Substitutions in an antibody Fv against a bacterial SPOR domain-containing protein

Target sequence: MYHVYRERNHSEFSRALMGEFTDLDEARACAQKSIAGREDYNYLIIETDGHVNNYGDLITTVIEESD

Starting Fv: VH: QVQLVQSGAEVKKPGASVKVSCKASGYTFILYAIHWVRQAPGQGLEWMGNIRTYKGNTNYAEKFKNRVTMTRDTSISTAYMELSRLRSDDTAVYYCARSEGDKGLAYWGQGTLVTVSS VL: DIVMTQSPLSLPVTPGEPASISCRSSQNLLHSDGNTYLEWYLQKPGQSPQLLIYKVSNRASGVPDRFSGSGSGTDFTLKISRVEAEDVGVYYCFQAYDHVRTFGQGTKVEIK

This is the structural model for those sequences.
Amino acid sequence: MYHVYRERNHSEFSRALMGEFTDLDEARACAQKSIAGREDYNYLIIETDGHVNNYGDLITTVIEESD
Amino acid sequence: QVQLVQSGAEVKKPGASVKVSCKASGYTFILYAIHWVRQAPGQGLEWMGNIRTYKGNTNYAEKFKNRVTMTRDTSISTAYMELSRLRSDDTAVYYCARSEGDKGLAYWGQGTLVTVSS
Amino acid sequence: DIVMTQSPLSLPVTPGEPASISCRSSQNLLHSDGNTYLEWYLQKPGQSPQLLIYKVSNRASGVPDRFSGSGSGTDFTLKISRVEAEDVGVYYCFQAYDHVRTFGQGTKVEIK
């Protein structure tokens, strides 16, 4: 499962979930659309299989970030 | 700035149920679990359980297992704790809390006083 | 459930003096990932609890260096090198080792 997030200026406080996908190409398409036309937006794609840490927080792997 | 804002104080009669809400903001709600902790007047902290906000799985302390239900609504970034068959010794302040990754419960709500009286 | 036992339960202190609080768990808190999931919280009068120490000895963000944690296995200690008036409140140890967490009974620290 891939999560696509949009942020403003790499701030996690501005992080918004744009979509969830099983296909990475669909996630990338969503990510590019999410920041289109705005230089102050960046995207983050993470992958998860639903496993959690000891506190119940989702364990994630960063797949891709925009610059 | 991570913020957990809880619903207001409640007064209930024995035998009733109460549902306390915890609205999260300033972070991605589905990435972090919400924990519930209560404190009876003049007493210590008592962990009640947690909910994994992504899938909705729960872990409950044995004392509360048959009376507590923890849920969440990811569309409004809100967690809920419902305690049924209330008795006077359930009078307490109820807190929600979130971890800072694997670094303990760094963020706490303001607490919700629930008073159970006849 | 893992039982957490604190000692003392009441600790009157004079400002400027050290303070020490002991916590014992009913089982070893060393996780298979190599971390020991023992935490300390402070609840100041009229406030929500605040995290002081995680993983035995790590200070949470913004916690003064006069607070230190130590211990291993089942025996843990929180130390305040020089107690200040703002340090009054109830201190709790907490295990996050098991999926069902538990607090100690609390240690009330107050100015004598």

The site combines a target loop, Val52 to Leu58, with strands bearing His3, Tyr5 and Glu20. Both antibody chains surround Tyr55 in the loop, while the heavy chain also reaches the strands. The prefixes H: and L: mark heavy- and light-chain residues, numbered sequentially along each chain; unprefixed residues belong to the target.

All structures and binding changes here are computed, and none is confirmed by measurement. Each variant is compared with the baseline, the best design up to that point.

Owing to H:Tyr32 to Asn, H:Gly101 to Ile and L:Ala96 to Ser, the complex is predicted to weaken. In the baseline, H:Tyr32 packs on Asp57, H:Gly101 grazes the target loop, and L:Ala96 lies against Tyr55 while its backbone hydrogen-bonds to Asn54. The variant has no reliable pose, so the responsible substitution is unknown.

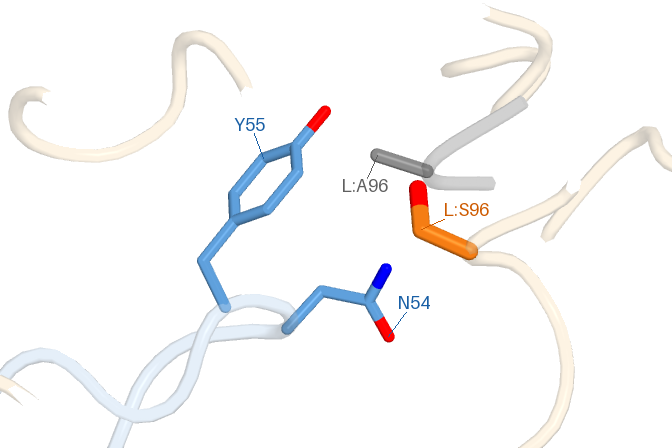
L:Ala96 to Ser beside Asn54 and Tyr55, with the old side chain gray, the new one orange and target residues blue. In every panel, a dashed line is a polar contact in that particular model; only those that persist from model to model count as bonds in the text.

H:Ser99 to Asn with H:Gly101 to Ser signals a predicted loss of affinity. Both lie in CDR-H3, where H:Ser99 touches Tyr55 and hydrogen-bonds to Asp57. Again no dependable pose emerges. Each replacement is larger than the original, so crowding against the loop is plausible.

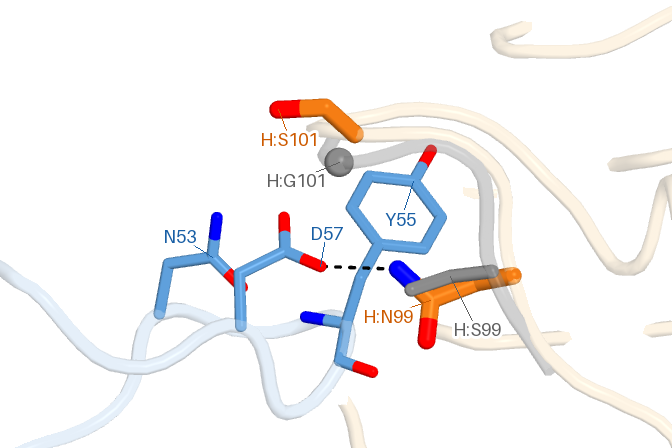
H:Ser99 to Asn and H:Gly101 to Ser, with Asn53, Tyr55 and Asp57.

For H:Thr28 to Leu with L:Tyr97 to Gly, the computed verdict is stabilizing. In CDR-H1, threonine packs only on Tyr5, whereas the longer, nonpolar leucine also reaches Arg15, Ala16 and Leu17. Nearby, H:Val2 gains Phe13 and H:Leu31 gains Tyr5. L:97 only brushes Asn54 before and after, so the broader packing around H:28 is the likelier cause, though it is not tested alone. Both substitutions enter the baseline.

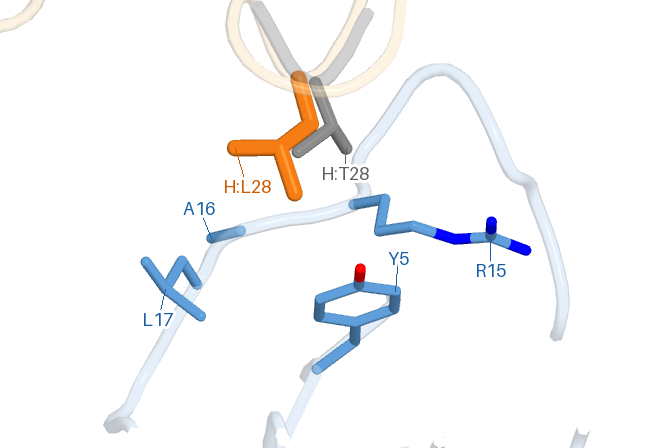
H:Thr28 to Leu, with Tyr5, Arg15, Ala16 and Leu17.

With H:Tyr32 to Gln, H:Asn50 to His and H:Gly101 to Ser, the modelled complex weakens greatly. The variant removes the aromatic ring lying on Asp57 and enlarges residues at the edge of Tyr55. It cannot be placed on the target with confidence, leaving these effects unresolved.

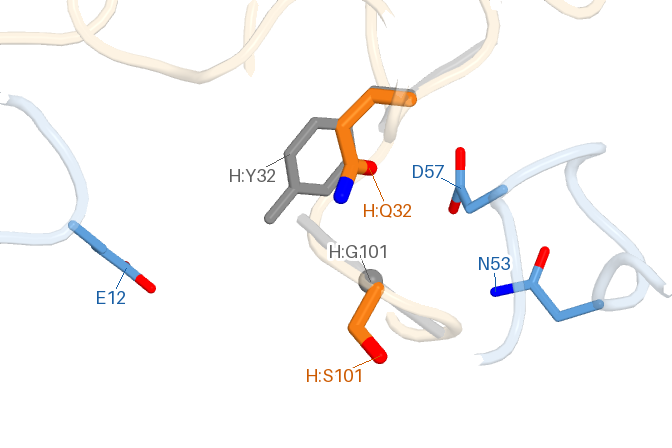
H:Gly101 to Ser and H:Tyr32 to Gln, with Glu12, Asn53 and Asp57.

H:Leu31 to Phe with H:Lys55 to Leu points to lower predicted affinity. Phenylalanine preserves leucine's packing on Tyr5 and Leu58 and its backbone hydrogen bond to Leu58. H:Leu55 rests on Gly50, which lysine only skimmed. However, H:Leu28 loses Ala16 and Leu17, and H:Val2 loses Phe13, suggesting that the bulky ring displaces its neighbors.

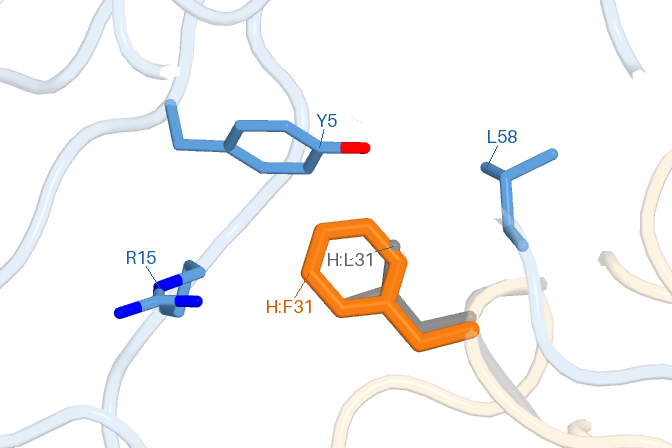
H:Leu31 to Phe, with Tyr5, Arg15 and Leu58.

The computed verdict on H:Ile30 to Lys, H:Gly101 to Met and L:Ala96 to Phe is strongly destabilizing. H:Ile30 lies at the fringe of His3, Leu17 and Leu58, while the other two are small residues beside the target loop. Added charge or bulk could interfere, but without a trustworthy pose neither explanation can be checked.

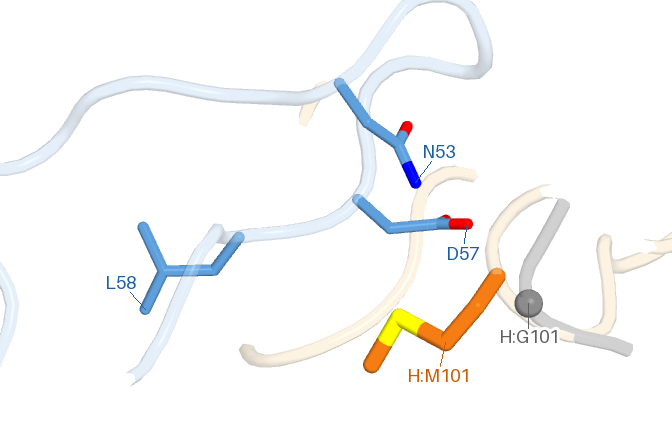
H:Gly101 to Met, with Asn53, Asp57 and Leu58.

Owing to H:Arg52 to Glu and H:Ser99 to Ala, the complex is predicted to strengthen. In CDR-H2, glutamate keeps arginine's contact with Val52 and adds Gly56. Alanine stays on Tyr55 but gives up the hydrogen bond to Asp57. H:Asn50 now bonds to the Tyr55 backbone, and H:Tyr54 and H:Lys55 settle on Gly50, although H:Asp102 eases off Tyr55. Smaller side chains may let the loop seat more closely. This pair is carried forward.

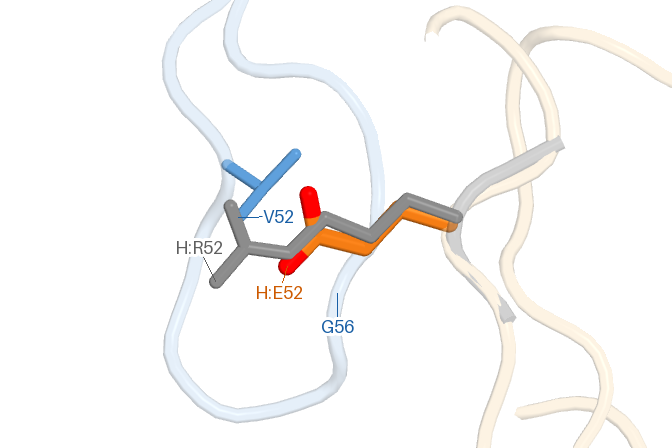
H:Arg52 to Glu, with Val52 and Gly56.

H:Leu31 to Phe with H:Lys55 to Leu, now on the updated baseline, signals a predicted affinity loss. The ring adds packing on Leu58, which H:Leu31 lacks in this baseline, and H:55 touches Gly50 either way. Yet H:Val2 leaves Phe13, H:Leu28 leaves Leu17, and H:Asn50 loses its bond to Tyr55.

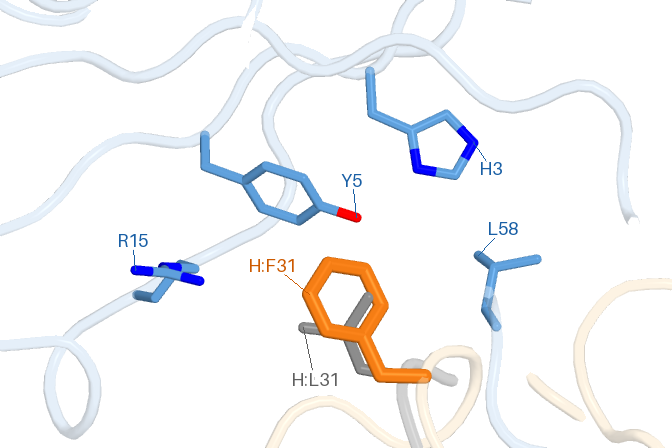
H:Leu31 to Phe, with His3, Tyr5, Arg15 and Leu58.

For H:Leu31 to Phe with L:His31 to Asp, the computed verdict is destabilizing. In CDR-L1, aspartate hydrogen-bonds to Asn54 just as histidine does. The same contacts with Phe13, Leu17 and the Tyr55 backbone disappear as in the preceding variant, casting suspicion on the shared phenylalanine.

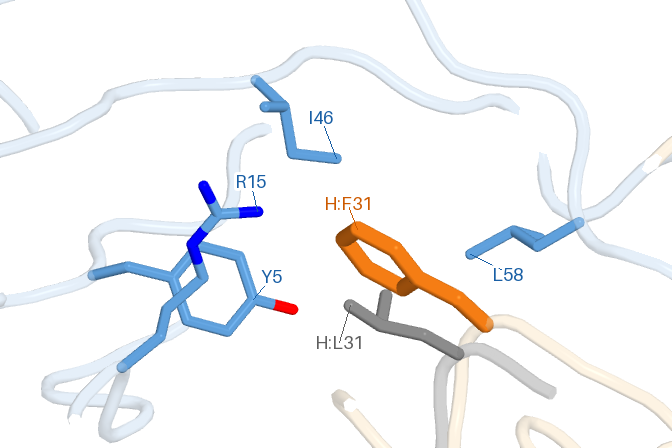
H:Leu31 to Phe, with Tyr5, Arg15, Ile46 and Leu58.

With H:Leu31 to Phe and L:Arg101 to His, the modelled complex weakens. Histidine retains arginine's hydrogen bond to the Asn54 backbone and adds packing on Tyr55, and H:Glu100 no longer sits near the like-charged Glu12. These changes look helpful, but the Phe13 and Leu17 contacts are lost again. Such consistency across different partners suggests that H:Phe31 is the liability.

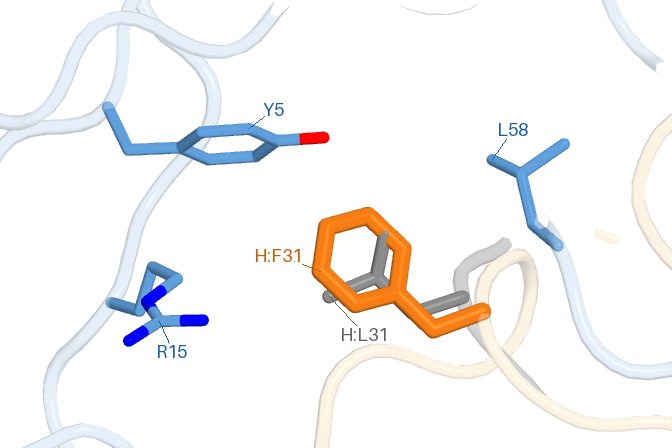
H:Leu31 to Phe, with Tyr5, Arg15 and Leu58.

H:Lys55 to Leu, H:Glu100 to Asp and L:Arg101 to Phe together signal a predicted affinity gain. In CDR-L3, phenylalanine trades the hydrogen bond to the Asn54 backbone for packing on Asn54 and Tyr55. The shorter H:Asp100 has no steady target contact, probably easing repulsion from Glu12, and H:Leu55 keeps Gly50. H:Gly104 gains a backbone hydrogen bond to Tyr55, and H:Tyr54 now packs on Glu20. The individual contributions cannot be separated, and all three join the baseline.

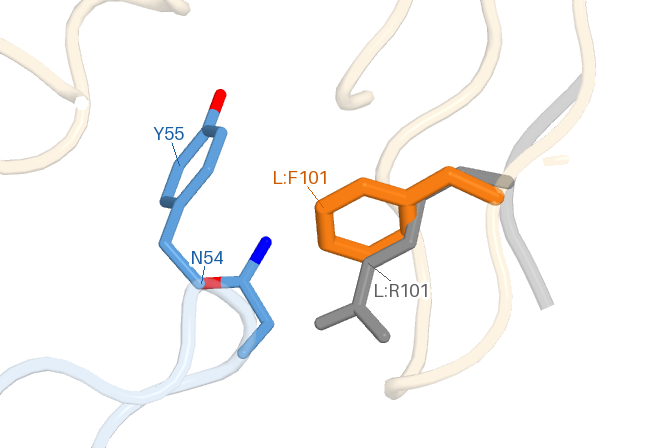
L:Arg101 to Phe, with Asn54 and Tyr55.

The computed verdict on H:Leu31 to Val with H:Asp102 to Val is destabilizing. H:Val31 keeps the backbone bond to Leu58 but falls short of Tyr5. H:Val102 packs on Tyr55, which aspartate scarcely reaches, apparently without compensating. H:31 thus seems sensitive to too little bulk as well as too much.

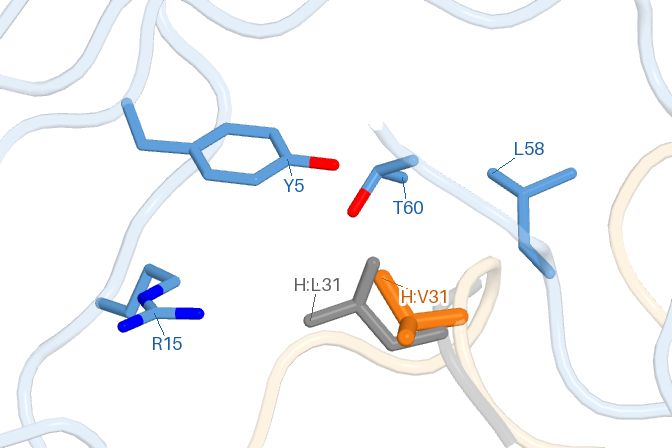
H:Leu31 to Val, with Tyr5, Arg15, Leu58 and Thr60.

Owing to H:Glu52 to Asn, H:Thr53 to Asn and L:His99 to Leu, the complex is predicted to weaken sharply. The shorter H:Asn52 only grazes Val52 and Gly56, and H:Asn50 loses its bond to Tyr55. H:53 has no steady target contact in either form, and L:99 loses its faint touch on the loop. Packing on Ala16 and Glu20 also lapses. A loosened CDR-H2 is a reasonable interpretation.

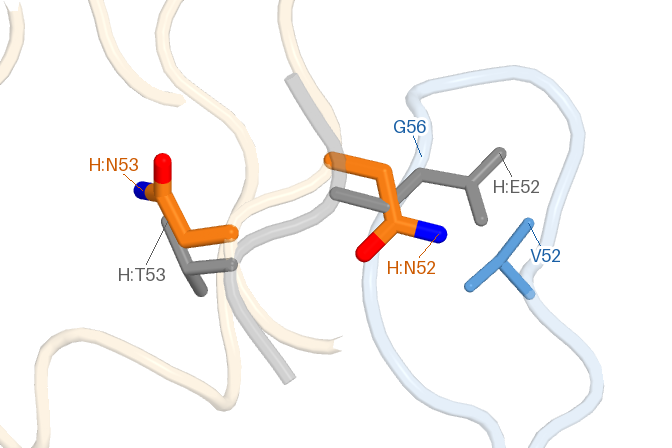
H:Glu52 to Asn and H:Thr53 to Asn, with Val52 and Gly56.

H:Leu31 to Tyr with L:His31 to Asp points to a large predicted loss of affinity. Tyrosine hydrogen-bonds to His3 and Tyr5 and extends its packing to His3, Ile46, Leu58 and Thr60, while L:31 remains marginal to Asn54. Meanwhile H:Leu28 loses Ala16 and Leu17, and H:Val2 loses Phe13. As with phenylalanine, a residue can apparently enrich its own contacts at the expense of the wider interface.

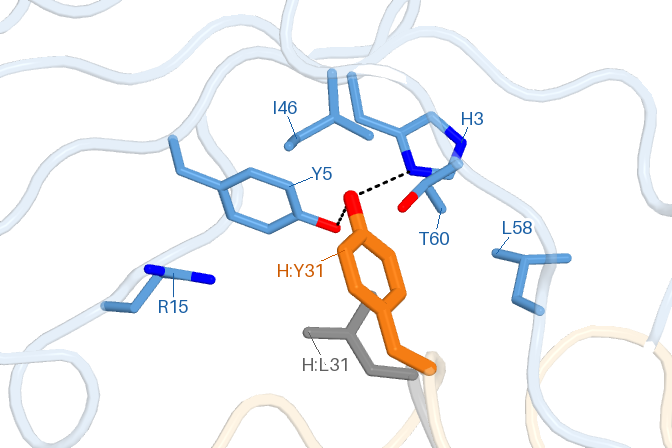
H:Leu31 to Tyr, with His3, Tyr5, Arg15, Ile46, Leu58 and Thr60.

For H:Tyr54 to Phe with H:Leu55 to Val, the computed verdict is strongly destabilizing. Phenylalanine still packs on His3, Glu20 and Leu58, but without the hydroxyl it loses the hydrogen bonds to His3 and Glu20. Neither new residue packs on Gly50. The hydroxyl probably matters, although the shorter valine may share the cost.

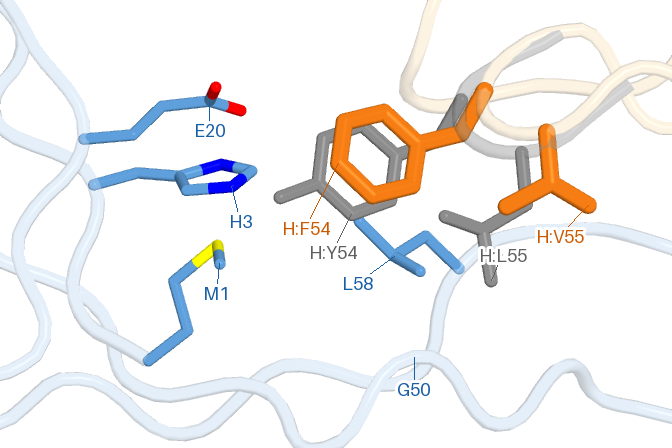
H:Tyr54 to Phe and H:Leu55 to Val, with Met1, His3, Glu20, Gly50 and Leu58.

With H:Ala33 to Thr and H:Glu52 to Arg, the modelled complex weakens greatly. Threonine keeps alanine's contacts with Gly56 and Asp57 and adds a hydrogen bond to the Gly56 backbone. The restored arginine touches Val52 but loses Gly56, and the more distant packing on Phe13, Ala16 and Leu17 disappears. Extra bulk against the loop may tilt the heavy chain.

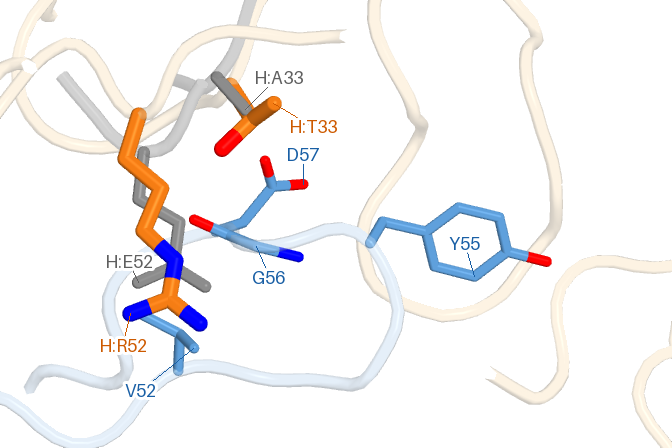
H:Ala33 to Thr and H:Glu52 to Arg, with Val52, Tyr55, Gly56 and Asp57.

H:Gly26 to Thr with H:Gly101 to Ala signals a predicted affinity loss. Both positions remain peripheral, H:26 beside Phe13 and H:101 beside the target loop. Packing on Phe13 and Ala16 is lost, and H:Leu31 shifts from Tyr5 to Leu58. The direct contacts explain little; glycine may allow backbone shapes that these antibody loops need.

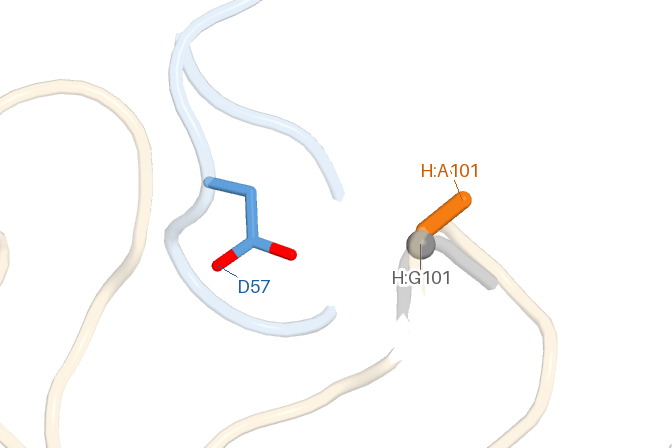
H:Gly101 to Ala, with Asp57.

The computed verdict on H:Leu28 to Ile, H:Gly104 to Leu and L:His99 to Asn is strongly destabilizing. Isoleucine, branched nearer the backbone, misses Leu17, and L:Asn99 drifts out of contact. H:Leu104 packs on Tyr55 in place of glycine's backbone hydrogen bond. Although H:Asp102 gains a backbone bond to Tyr55, H:His35 loses its packing there and H:Asn50 its hydrogen bond, suggesting an overcrowded pocket.

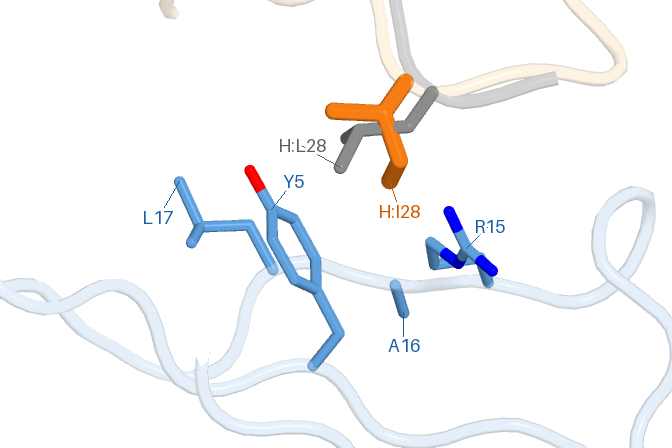
H:Leu28 to Ile, with Tyr5, Arg15, Ala16 and Leu17.

The best design overall carries H:Thr28 to Leu, H:Arg52 to Glu, H:Lys55 to Leu, H:Ser99 to Ala, H:Glu100 to Asp, L:Tyr97 to Gly and L:Arg101 to Phe. It is predicted to bind far better than the starting Fv, and its interface is modelled with confidence.

Final Fv: VH: QVQLVQSGAEVKKPGASVKVSCKASGYLFILYAIHWVRQAPGQGLEWMGNIETYLGNTNYAEKFKNRVTMTRDTSISTAYMELSRLRSDDTAVYYCARADGDKGLAYWGQGTLVTVSS VL: DIVMTQSPLSLPVTPGEPASISCRSSQNLLHSDGNTYLEWYLQKPGQSPQLLIYKVSNRASGVPDRFSGSGSGTDFTLKISRVEAEDVGVYYCFQAGDHVFTFGQGTKVEIK

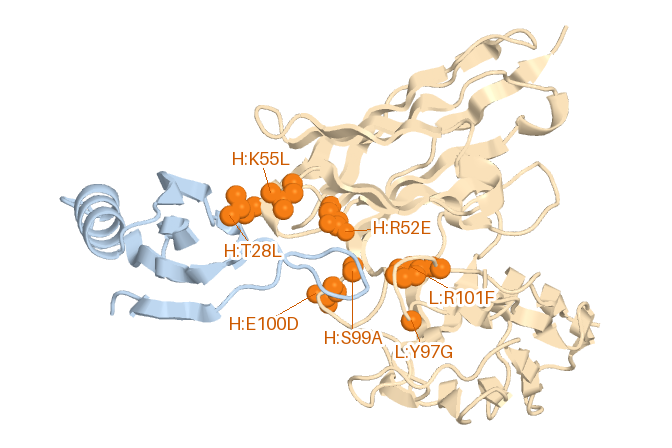
The whole final complex, with the target pale blue, the binder pale orange and side chains that differ from the start as orange spheres.

The predictions favor a binder that encloses Tyr55 closely. H:His35 and H:Asn50 hydrogen-bond to its backbone, and L:Glu39 and H:Gly104 supply further bonds. Aromatic L:Tyr37 and L:Phe101 cover Asn54 and Tyr55, and H:Tyr32 lies on Asp57. Small residues suit the close approaches: alanine at H:33, H:99 and L:96, and glycine at H:101 and H:104. Glutamate at H:52 fits against Val52 and Gly56.

On the strands, the predictions favor leucine at H:28 to span Tyr5 and Arg15 to Leu17, leucine at H:31 to touch Tyr5 without disturbing H:Val2 on Phe13, and tyrosine at H:54 to hydrogen-bond with His3 and Glu20. They disfavor aromatic bulk or valine at H:31, larger residues at the glycines beside the target loop, and possibly a long acidic side chain near Glu12. Because the substitutions come in groups, these preferences are inferences, best supported where a pattern recurs, as at H:31 and H:101.